Biochemist: The target is a Clostridium acetyltransferase (GNAT) domain-containing protein: MLSHKGTEAINADRLLLRRFELSDAYDMFKNWANDSEVTKFLSWKPHSSIEVTKEILEKWGNEYNNNIYNWAIELKEIGEVIGSICIVKLDEKNYSCEIGYCTSRIYWGKGIMSESLKAVIDYLFLK

The starting binder is an antibody Fv, numbered sequentially along each chain: VH: EVQLVQSGAEVKKPGASVKVSCKASGYASQILWSYWVRQAPGQGLEWIGEINIYTGQTNFNEKFKSRATLTVDTSTSTAYLELSSLRSEDTAVYYCARGNSFKYWGQGTLVTVSS VL: DIQMTQSPSSLSASVGDRVTITCKASQNINKFFAWFQQKPGKAPKGLIYSATKLHSGVPSRFSGSGSGTDFTLTISSLQPEDFATYYCQQNYELPPTFGQGTKVEIK

Folding the sequences together gives this model.
């Protein structure tokens, strides 16, 4: 049985995983959401303007009351949001889940996904 | 610790061009957006423009758009500002910065424009 | 362009004083707001981003507050190294713009 509900803050080594805030729109748009190479294999198109990003973050802000699992990935050293990690599908009975993840291209191959994934899995399944 | 190192001071005549370099190291080299800001003597800060170091995408302050060129060399982690058609009011310290919050700044490059 | 207006333009204070600097934006910018410190002959240094968040390595005596149009930087107990010029900045829309600066001088 999972002991946690929804998106709670998770402090990892280099990263702070937290709920998105509207002020994250600037980082999200500039760092990954407007980049077609980041969205190339995803189900959503690159954001055409920061206003699209602001609208999405307002929507997600309202959804946190429904215990969604959707984290901003903040790189602590620079204080920027560099990506996101979310739970697409959760199977509590089999201790499994499907993860959605993307980051700014400059951080590909730098262990950000591994650190984020470990932190989320520990949060969901380990005590 | 200095993570952004800029080229040295320049003295130019009106009508000339100047190219200022900004080399990133350490954490600064891992930041996607590079910014340029200037400060005239005794004055405040004025944003010139920005460049995405991976894609080369730029945005400019309209004041500078016709005269400023921003480029990057990713192999050396170096960003460049070129400002053409210089005037005496372009005399300023030119700073590079990195990060959407402008956390890391170069030491500044004094550009003096005088006849 | 969004205008950023700081108050006061300068102030004199003693070590240990509580110092407050304000900045007003010409329109609502939510928390797309930052504070910078600049010492003479030096580049600016980021202090606070997103209106209230301290950059790593910034002493806890610095704090930021505000949202919308009115923002405040507070130094709870001024130290000798805090005598500098402070700038506010918005990054809500292009171009990012800075306040005119507030010079904090030794009394």
């Amino acid at each position: 049985m999972l002991s946690h509900k929804g998106t709670e803050a998770i402090n990892a080594d280099r990263l702070l995983l937290r709920r998105f805030e509207l002020s994250d729109a600037y980082d999200m748009f500039k760092n990954w959401a407007n980049d077609s190479e980041v969205t190339k294999f995803l189900s959503w198109k690159p954001h055409s303007s920061i206003e699209v990003t602001k609208e999405i973050l307002e929507k997600w802000g309202n959804e946190y009351n429904n215990n969604i699992y959707n984290w901003a990935i903040e790189l602590k050293e620079i204080g920027e949001v560099i990506g996101s990690i979310c739970i697409v599908k959760l199977d509590e009975k089999n201790y499994s889940c499907e993860i959605g993840y993307c980051t700014s291209r400059i951080y590909w191959g730098k262990g950000i996904m591994s650190e984020s994934l470990k932190a989320v899995i520990d949060y969901l399944f380990l005590k | 610790e200095v993570q952004l190192v800029q080229s040295g001071a320049e003295v130019k005549k009106p009508g000339a061009s100047v190219k200022v370099s900004c080399k990133a190291s350490g954490y600064a080299s891992q930041i996607l957006w590079s910014y340029w800001v200037r400060q005239a003597p005794g004055q405040g800060l004025e944003w010139i423009g920005e460049i995405n170091i991976y894609t080369g995408q730029t945005n400019f302050n309209e004041k500078f758009k016709s005269r400023a060129t921003l480029t990057v060399d990713t192999s050396t982690s170096t960003a460049y500002l070129e400002l053409s058609s210089l005037r005496s009011e372009d005399t300023a310290v030119y700073y590079c910065a990195r990060g959407n919050s402008f956390k890391y700044w170069g030491q500044g490059t004094l550009v003096t424009v005088s006849s | 362009d969004i205008q950023m207006t700081q108050s006061p333009s300068s102030l004199s204070a003693s070590v240990g004083d509580r110092v407050t600097i304000t900045c007003k934006a010409s329109q609502n910018i939510n928390k797309f707001f930052a504070w910078f410190q600049q010492k003479p002959g030096k580049a600016p240094k980021g202090l606070i981003y997103s209106a209230t968040k301290l950059h790593s390595g910034v002493p806890s005596r610095f704090s930021g507050s505000g949202s919308g149009t009115d923002f405040t930087l507070t130094i709870s107990s001024l130290q000798p190294e805090d005598f500098a010029t402070y700038y506010c900045q918005q990054n809500y829309e292009l171009p990012p713009t800075f306040g005119q600066g507030t010079k904090v001088e030794i009394k």

Where does it sit?

Structural biologist: Across the target's helical residues between Leu22 and Asn31, Lys54, Arg105 to Tyr107, and a loop and strand spanning Glu74 to Glu80. Every structure and binding effect here is computed, not measured.

Biochemist: The first step pairs heavy-chain Y54L with light-chain H55F. What happens?

Structural biologist: Tyr54 in CDR-H2 lies against target Arg105 and Ile106, while His55 in CDR-L2 grazes target Ile78. The variant is a better predicted binder and becomes the baseline. Leu54 keeps Arg105 and Phe55 finds no consistent partner, so the contacts don't explain the gain.

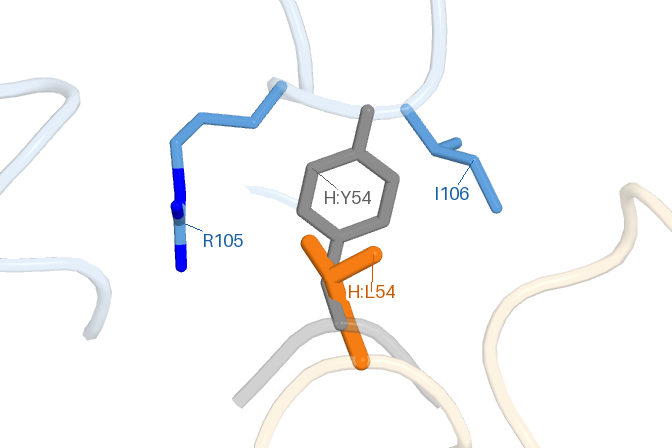
Heavy-chain Y54L beside target Arg105 and Ile106, with the old side chain gray, the new orange and target residues blue. Only one of the repeated predictions is pictured each time, with dashes for its possible hydrogen bonds; the text follows the consensus of the predictions, so the two can differ.

Biochemist: What about heavy-chain N100F?

Structural biologist: Asn100 in CDR-H3 nestles against target Tyr26, Lys30 and Glu80, hydrogen-bonding to Asp27, Asn31 and, through backbone, Glu80. The mutation scores far below the baseline, with no reliable binding geometry. A bulky ring presumably cannot replace the amide's hydrogen bonds in this polar pocket.

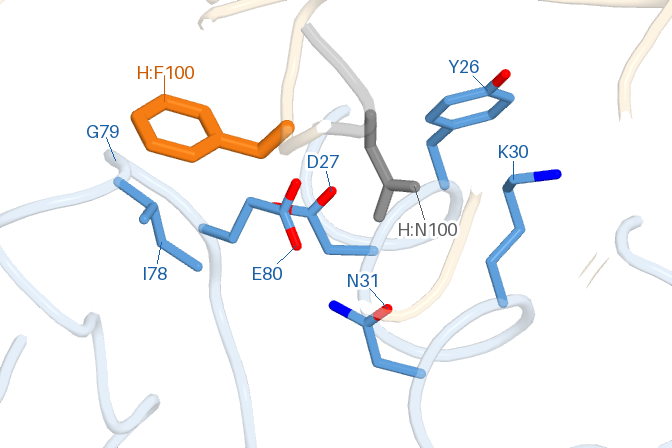
Heavy-chain N100F overlaid on the earlier pose, near target Tyr26, Asp27, Lys30 and Asn31.

Biochemist: And heavy-chain Y27F, L54I and N100P together?

Structural biologist: Tyr27 in CDR-H1 touches target Glu77, Leu54 touches Arg105, and Asn100 holds its pocket. This ranks far worse, and its placement is uncertain. Proline lacks both the side-chain amide and a backbone NH, making it my suspect, though the other mutations may contribute.

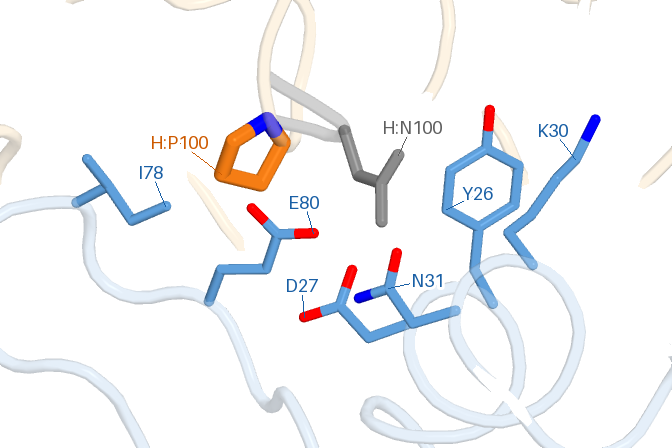
Heavy-chain N100P with target Tyr26, Asp27, Asn31 and Glu80.

Biochemist: How do heavy-chain L54W and light-chain F32W fare?

Structural biologist: Leu54 meets target Arg105, and Phe32 in CDR-L1 covers Leu22, Ser23, Ala25, Tyr26 and Lys54. The pair is predicted to diminish binding. Yet Trp54 adds Ile106, and Trp32 keeps its neighbors while hydrogen-bonding to Ser23's backbone. Extra contacts need not help; either indole might be too large.

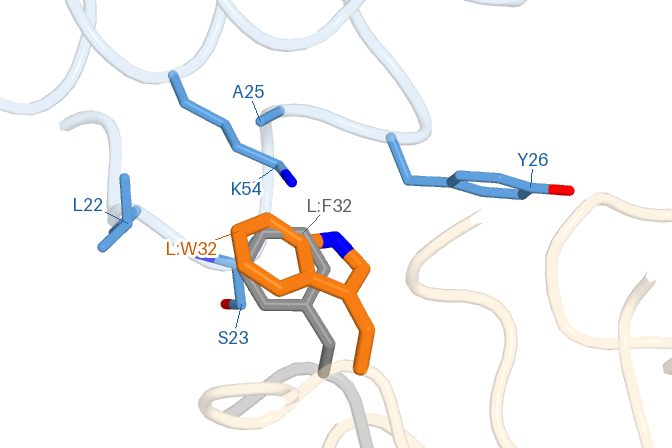
Light-chain F32W among target Leu22, Ser23, Ala25, Tyr26 and Lys54.

Biochemist: Next, heavy-chain W33R and I53T with light-chain F55I?

Structural biologist: Trp33 in CDR-H1 rests on target Lys30 and hydrogen-bonds to its backbone, Ile53 touches Ile106, and Phe55 has no regular partner. The result is a far poorer predicted binder that cannot be placed with confidence. Arginine beside Lys30 could be repulsive, but no mutation is isolated.

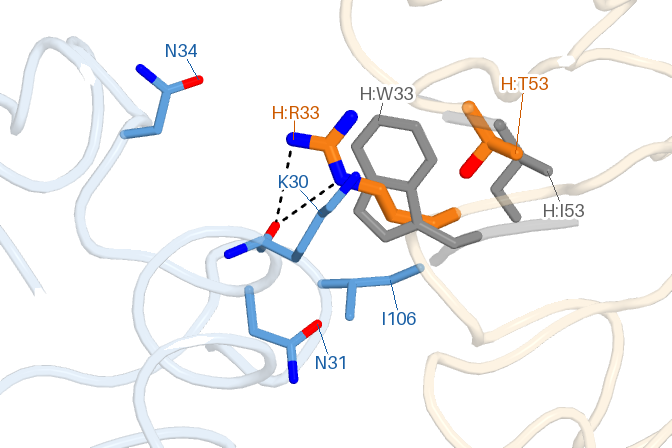
Heavy-chain W33R and I53T near target Lys30, Asn31 and Ile106.

Biochemist: What does heavy-chain G99N do?

Structural biologist: Gly99 in CDR-H3 only brushes target Glu80. The mutation is predicted to boost binding and joins the baseline. Asn99 hydrogen-bonds to Glu80 and the backbone of Ile78, while its neighbor Asn100 gains a backbone hydrogen bond with target Tyr26. The small amide probably engages polar groups that glycine left unused.

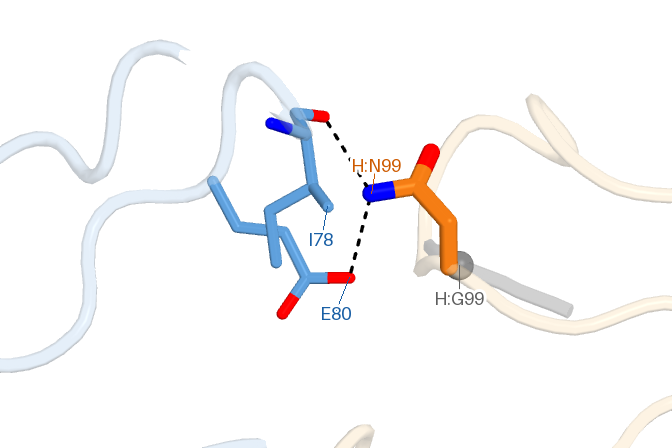
Heavy-chain G99N with target Ile78 and Glu80.

Biochemist: And heavy-chain N100G?

Structural biologist: Asn100 now hydrogen-bonds to target Tyr26, Asp27, Asn31 and Glu80. Glycine scores far below the baseline. Only the backbone bond with Glu80 survives, and heavy-chain Lys103 loses its salt bridge to target Glu77. Since removing the side chain hurts as enlarging it does, the amide itself seems to matter.

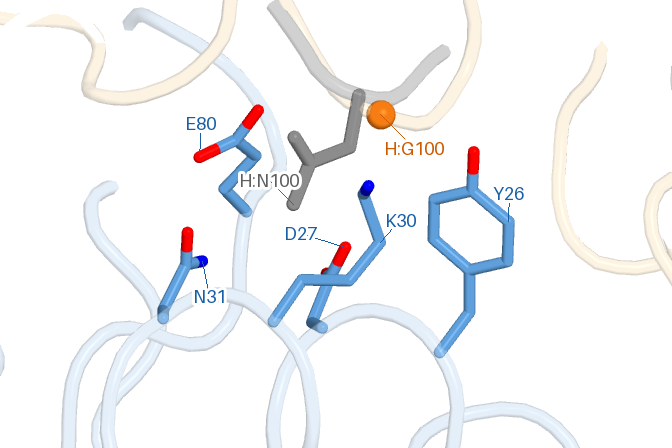
Heavy-chain N100G with target Tyr26, Asp27, Lys30, Asn31 and Glu80.

Biochemist: Light-chain S56R?

Structural biologist: Ser56 in CDR-L2 skims target Lys76 and Glu77. The variant ranks about level, so the baseline stays. Arg56 forms a salt bridge with Glu77 but approaches positive Lys76, and heavy-chain Gln30 and Tyr104 lose hydrogen bonds. These effects may cancel.

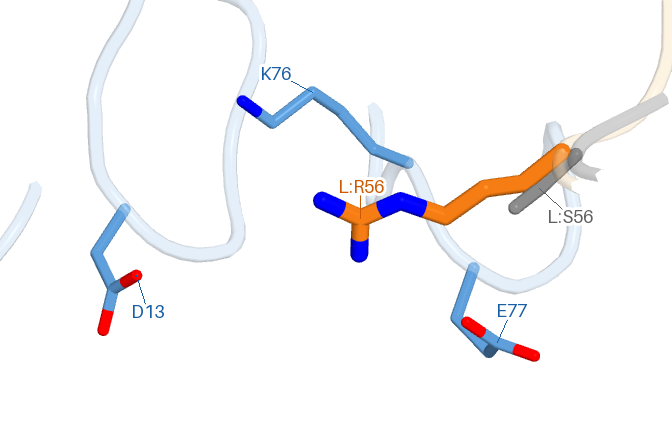
Light-chain S56R near target Lys76 and Glu77.

Biochemist: How about heavy-chain L32F with light-chain Y49W?

Structural biologist: Leu32 in CDR-H1 contacts target Asn31 and Ile106; framework Tyr49 hydrogen-bonds to Glu74 and touches Gly79. Predicted binding is essentially unchanged, and neither is kept. Phe32 adds Lys30, while Trp49 spreads over Glu74 to Glu80 without the hydrogen bond, perhaps an even trade.

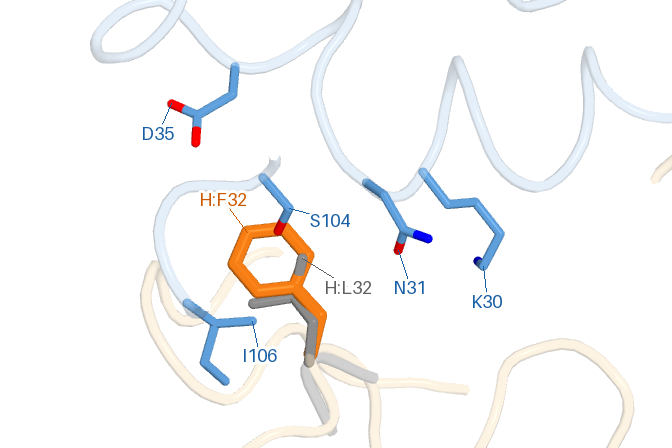
Heavy-chain L32F near target Lys30, Asn31 and Ile106.

Biochemist: Heavy-chain Q30R, Y35F and Q57H?

Structural biologist: Gln30 makes a backbone hydrogen bond with target Tyr107, Tyr35 leans on Lys30, and Gln57 hardly reaches Asn34. The trio scores on a par with the baseline and is dropped. Arg30 keeps that bond and meets the like-charged Lys110, Phe35 retains Lys30, and His57 has no stable contact. Little seems to depend on the replaced groups.

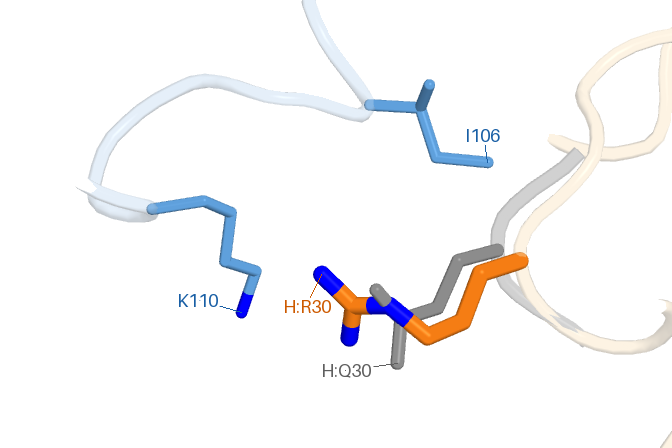
Heavy-chain Q30R near target Ile106 and Lys110.

Biochemist: What of light-chain N30E and Y92Q?

Structural biologist: Asn30 in CDR-L1 touches target Leu22. Tyr92 in CDR-L3 lies along target Lys54, with a backbone hydrogen bond. This is a poorer predicted binder. Glu30 exchanges Leu22 for a salt bridge with Lys54, but Gln92 only grazes that lysine, and several heavy-chain contacts disappear. The new charge pair may not repay the lost packing.

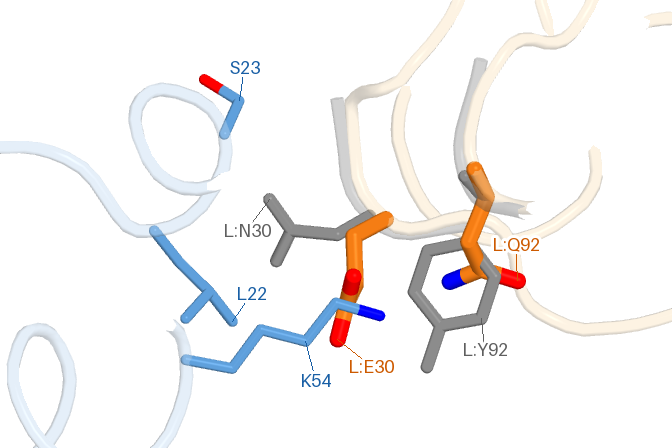
Light-chain N30E and Y92Q with target Leu22, Ser23 and Lys54.

Biochemist: And light-chain F55Q, S56Y and Y92M?

Structural biologist: Phe55 now rests on target Ile78, Ser56 skims Lys76 and Glu77, and Tyr92 holds Lys54. The combination ranks worse. Neither Gln55 nor Tyr56 engages consistently, and Met92 scarcely reaches Lys54. Both Tyr92 replacements lose that grip, suggesting the ring helps, though neither comes alone.

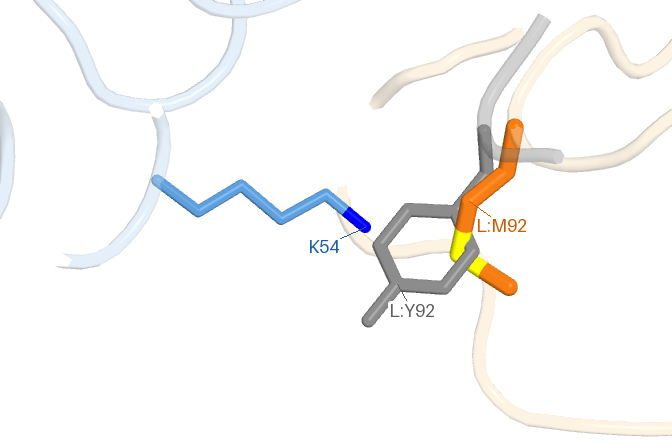
Light-chain Y92M beside target Lys54.

Biochemist: Heavy-chain S29K?

Structural biologist: Ser29 in CDR-H1 has only a glancing contact with target Ile106. The variant ranks about the same and isn't adopted. Lys29 is equally peripheral, probably leaving its charge in solvent.

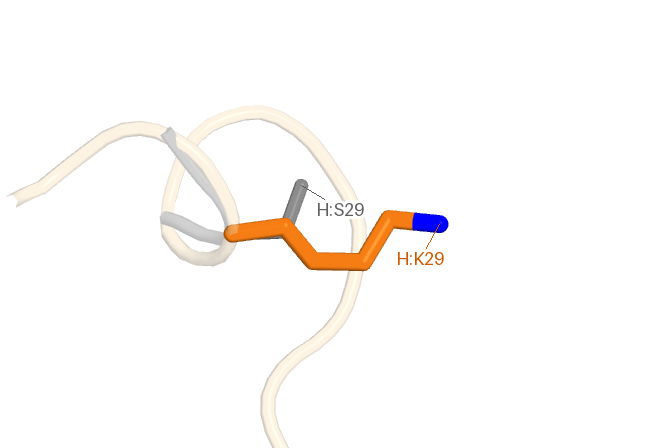
Heavy-chain S29K, with no target residue close enough to draw.

Biochemist: Heavy-chain I31L and L32I with light-chain N91L?

Structural biologist: Ile31 contacts target Ile78, Leu32 meets Asn31 and Ile106, and Asn91 in CDR-L3 lies against Tyr26. This scores above the baseline and replaces it. All three keep their partners, so the contacts offer no clear explanation. Leucine may suit Tyr26's ring better than an amide does, or the isomer swaps may refine the fit.

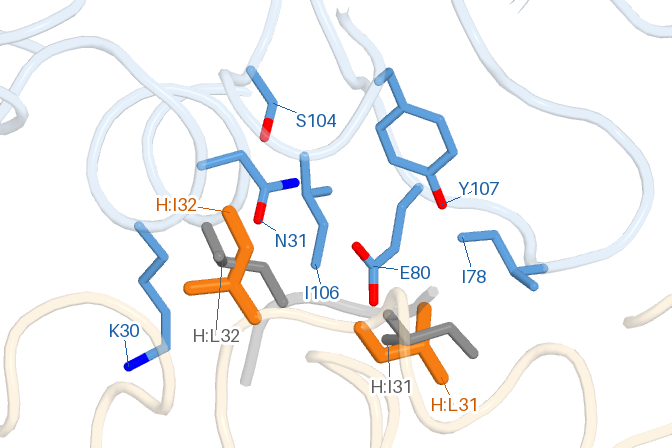
Heavy-chain L32I and I31L near target Asn31, Ile78 and Ile106.

Biochemist: Which design is best overall?

Structural biologist: That one, carrying heavy-chain I31L, L32I, Y54L and G99N with light-chain H55F and N91L. It is a far better predicted binder than the start, with a confidently modelled interface: VH: EVQLVQSGAEVKKPGASVKVSCKASGYASQLIWSYWVRQAPGQGLEWIGEINILTGQTNFNEKFKSRATLTVDTSTSTAYLELSSLRSEDTAVYYCARNNSFKYWGQGTLVTVSS VL: DIQMTQSPSSLSASVGDRVTITCKASQNINKFFAWFQQKPGKAPKGLIYSATKLFSGVPSRFSGSGSGTDFTLTISSLQPEDFATYYCQQLYELPPTFGQGTKVEIK

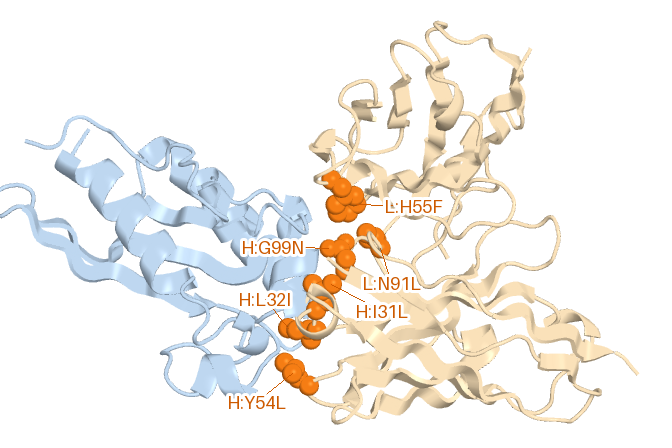
The final complex, target pale blue and binder pale orange, with side chains that differ from the start as orange spheres.

Biochemist: So what does this target want?

Structural biologist: The predictions favor small amides at heavy-chain 99 and 100, hydrogen-bonding to target Asp27, Asn31, Ile78 and Glu80. This is the firmest lesson, supported by single mutations.

Around that center, the best model holds target Lys30 with heavy-chain Trp33, Tyr35 and a salt bridge from Glu50. Aliphatic residues at heavy-chain 31, 32 and 54 cover target Ile78, Ile106 and Arg105. Light-chain Phe32 and Leu91 meet target Tyr26, while light-chain Phe55 meets Ile78 and Tyr92 meets Lys54.

The predictions argue against replacing heavy-chain Asn100. More tentatively, they disfavor arginine at heavy-chain 33, losing the ring at light-chain 92, and paired tryptophans at heavy-chain 54 and light-chain 32. Added positive charges at the rim bring no predicted gain.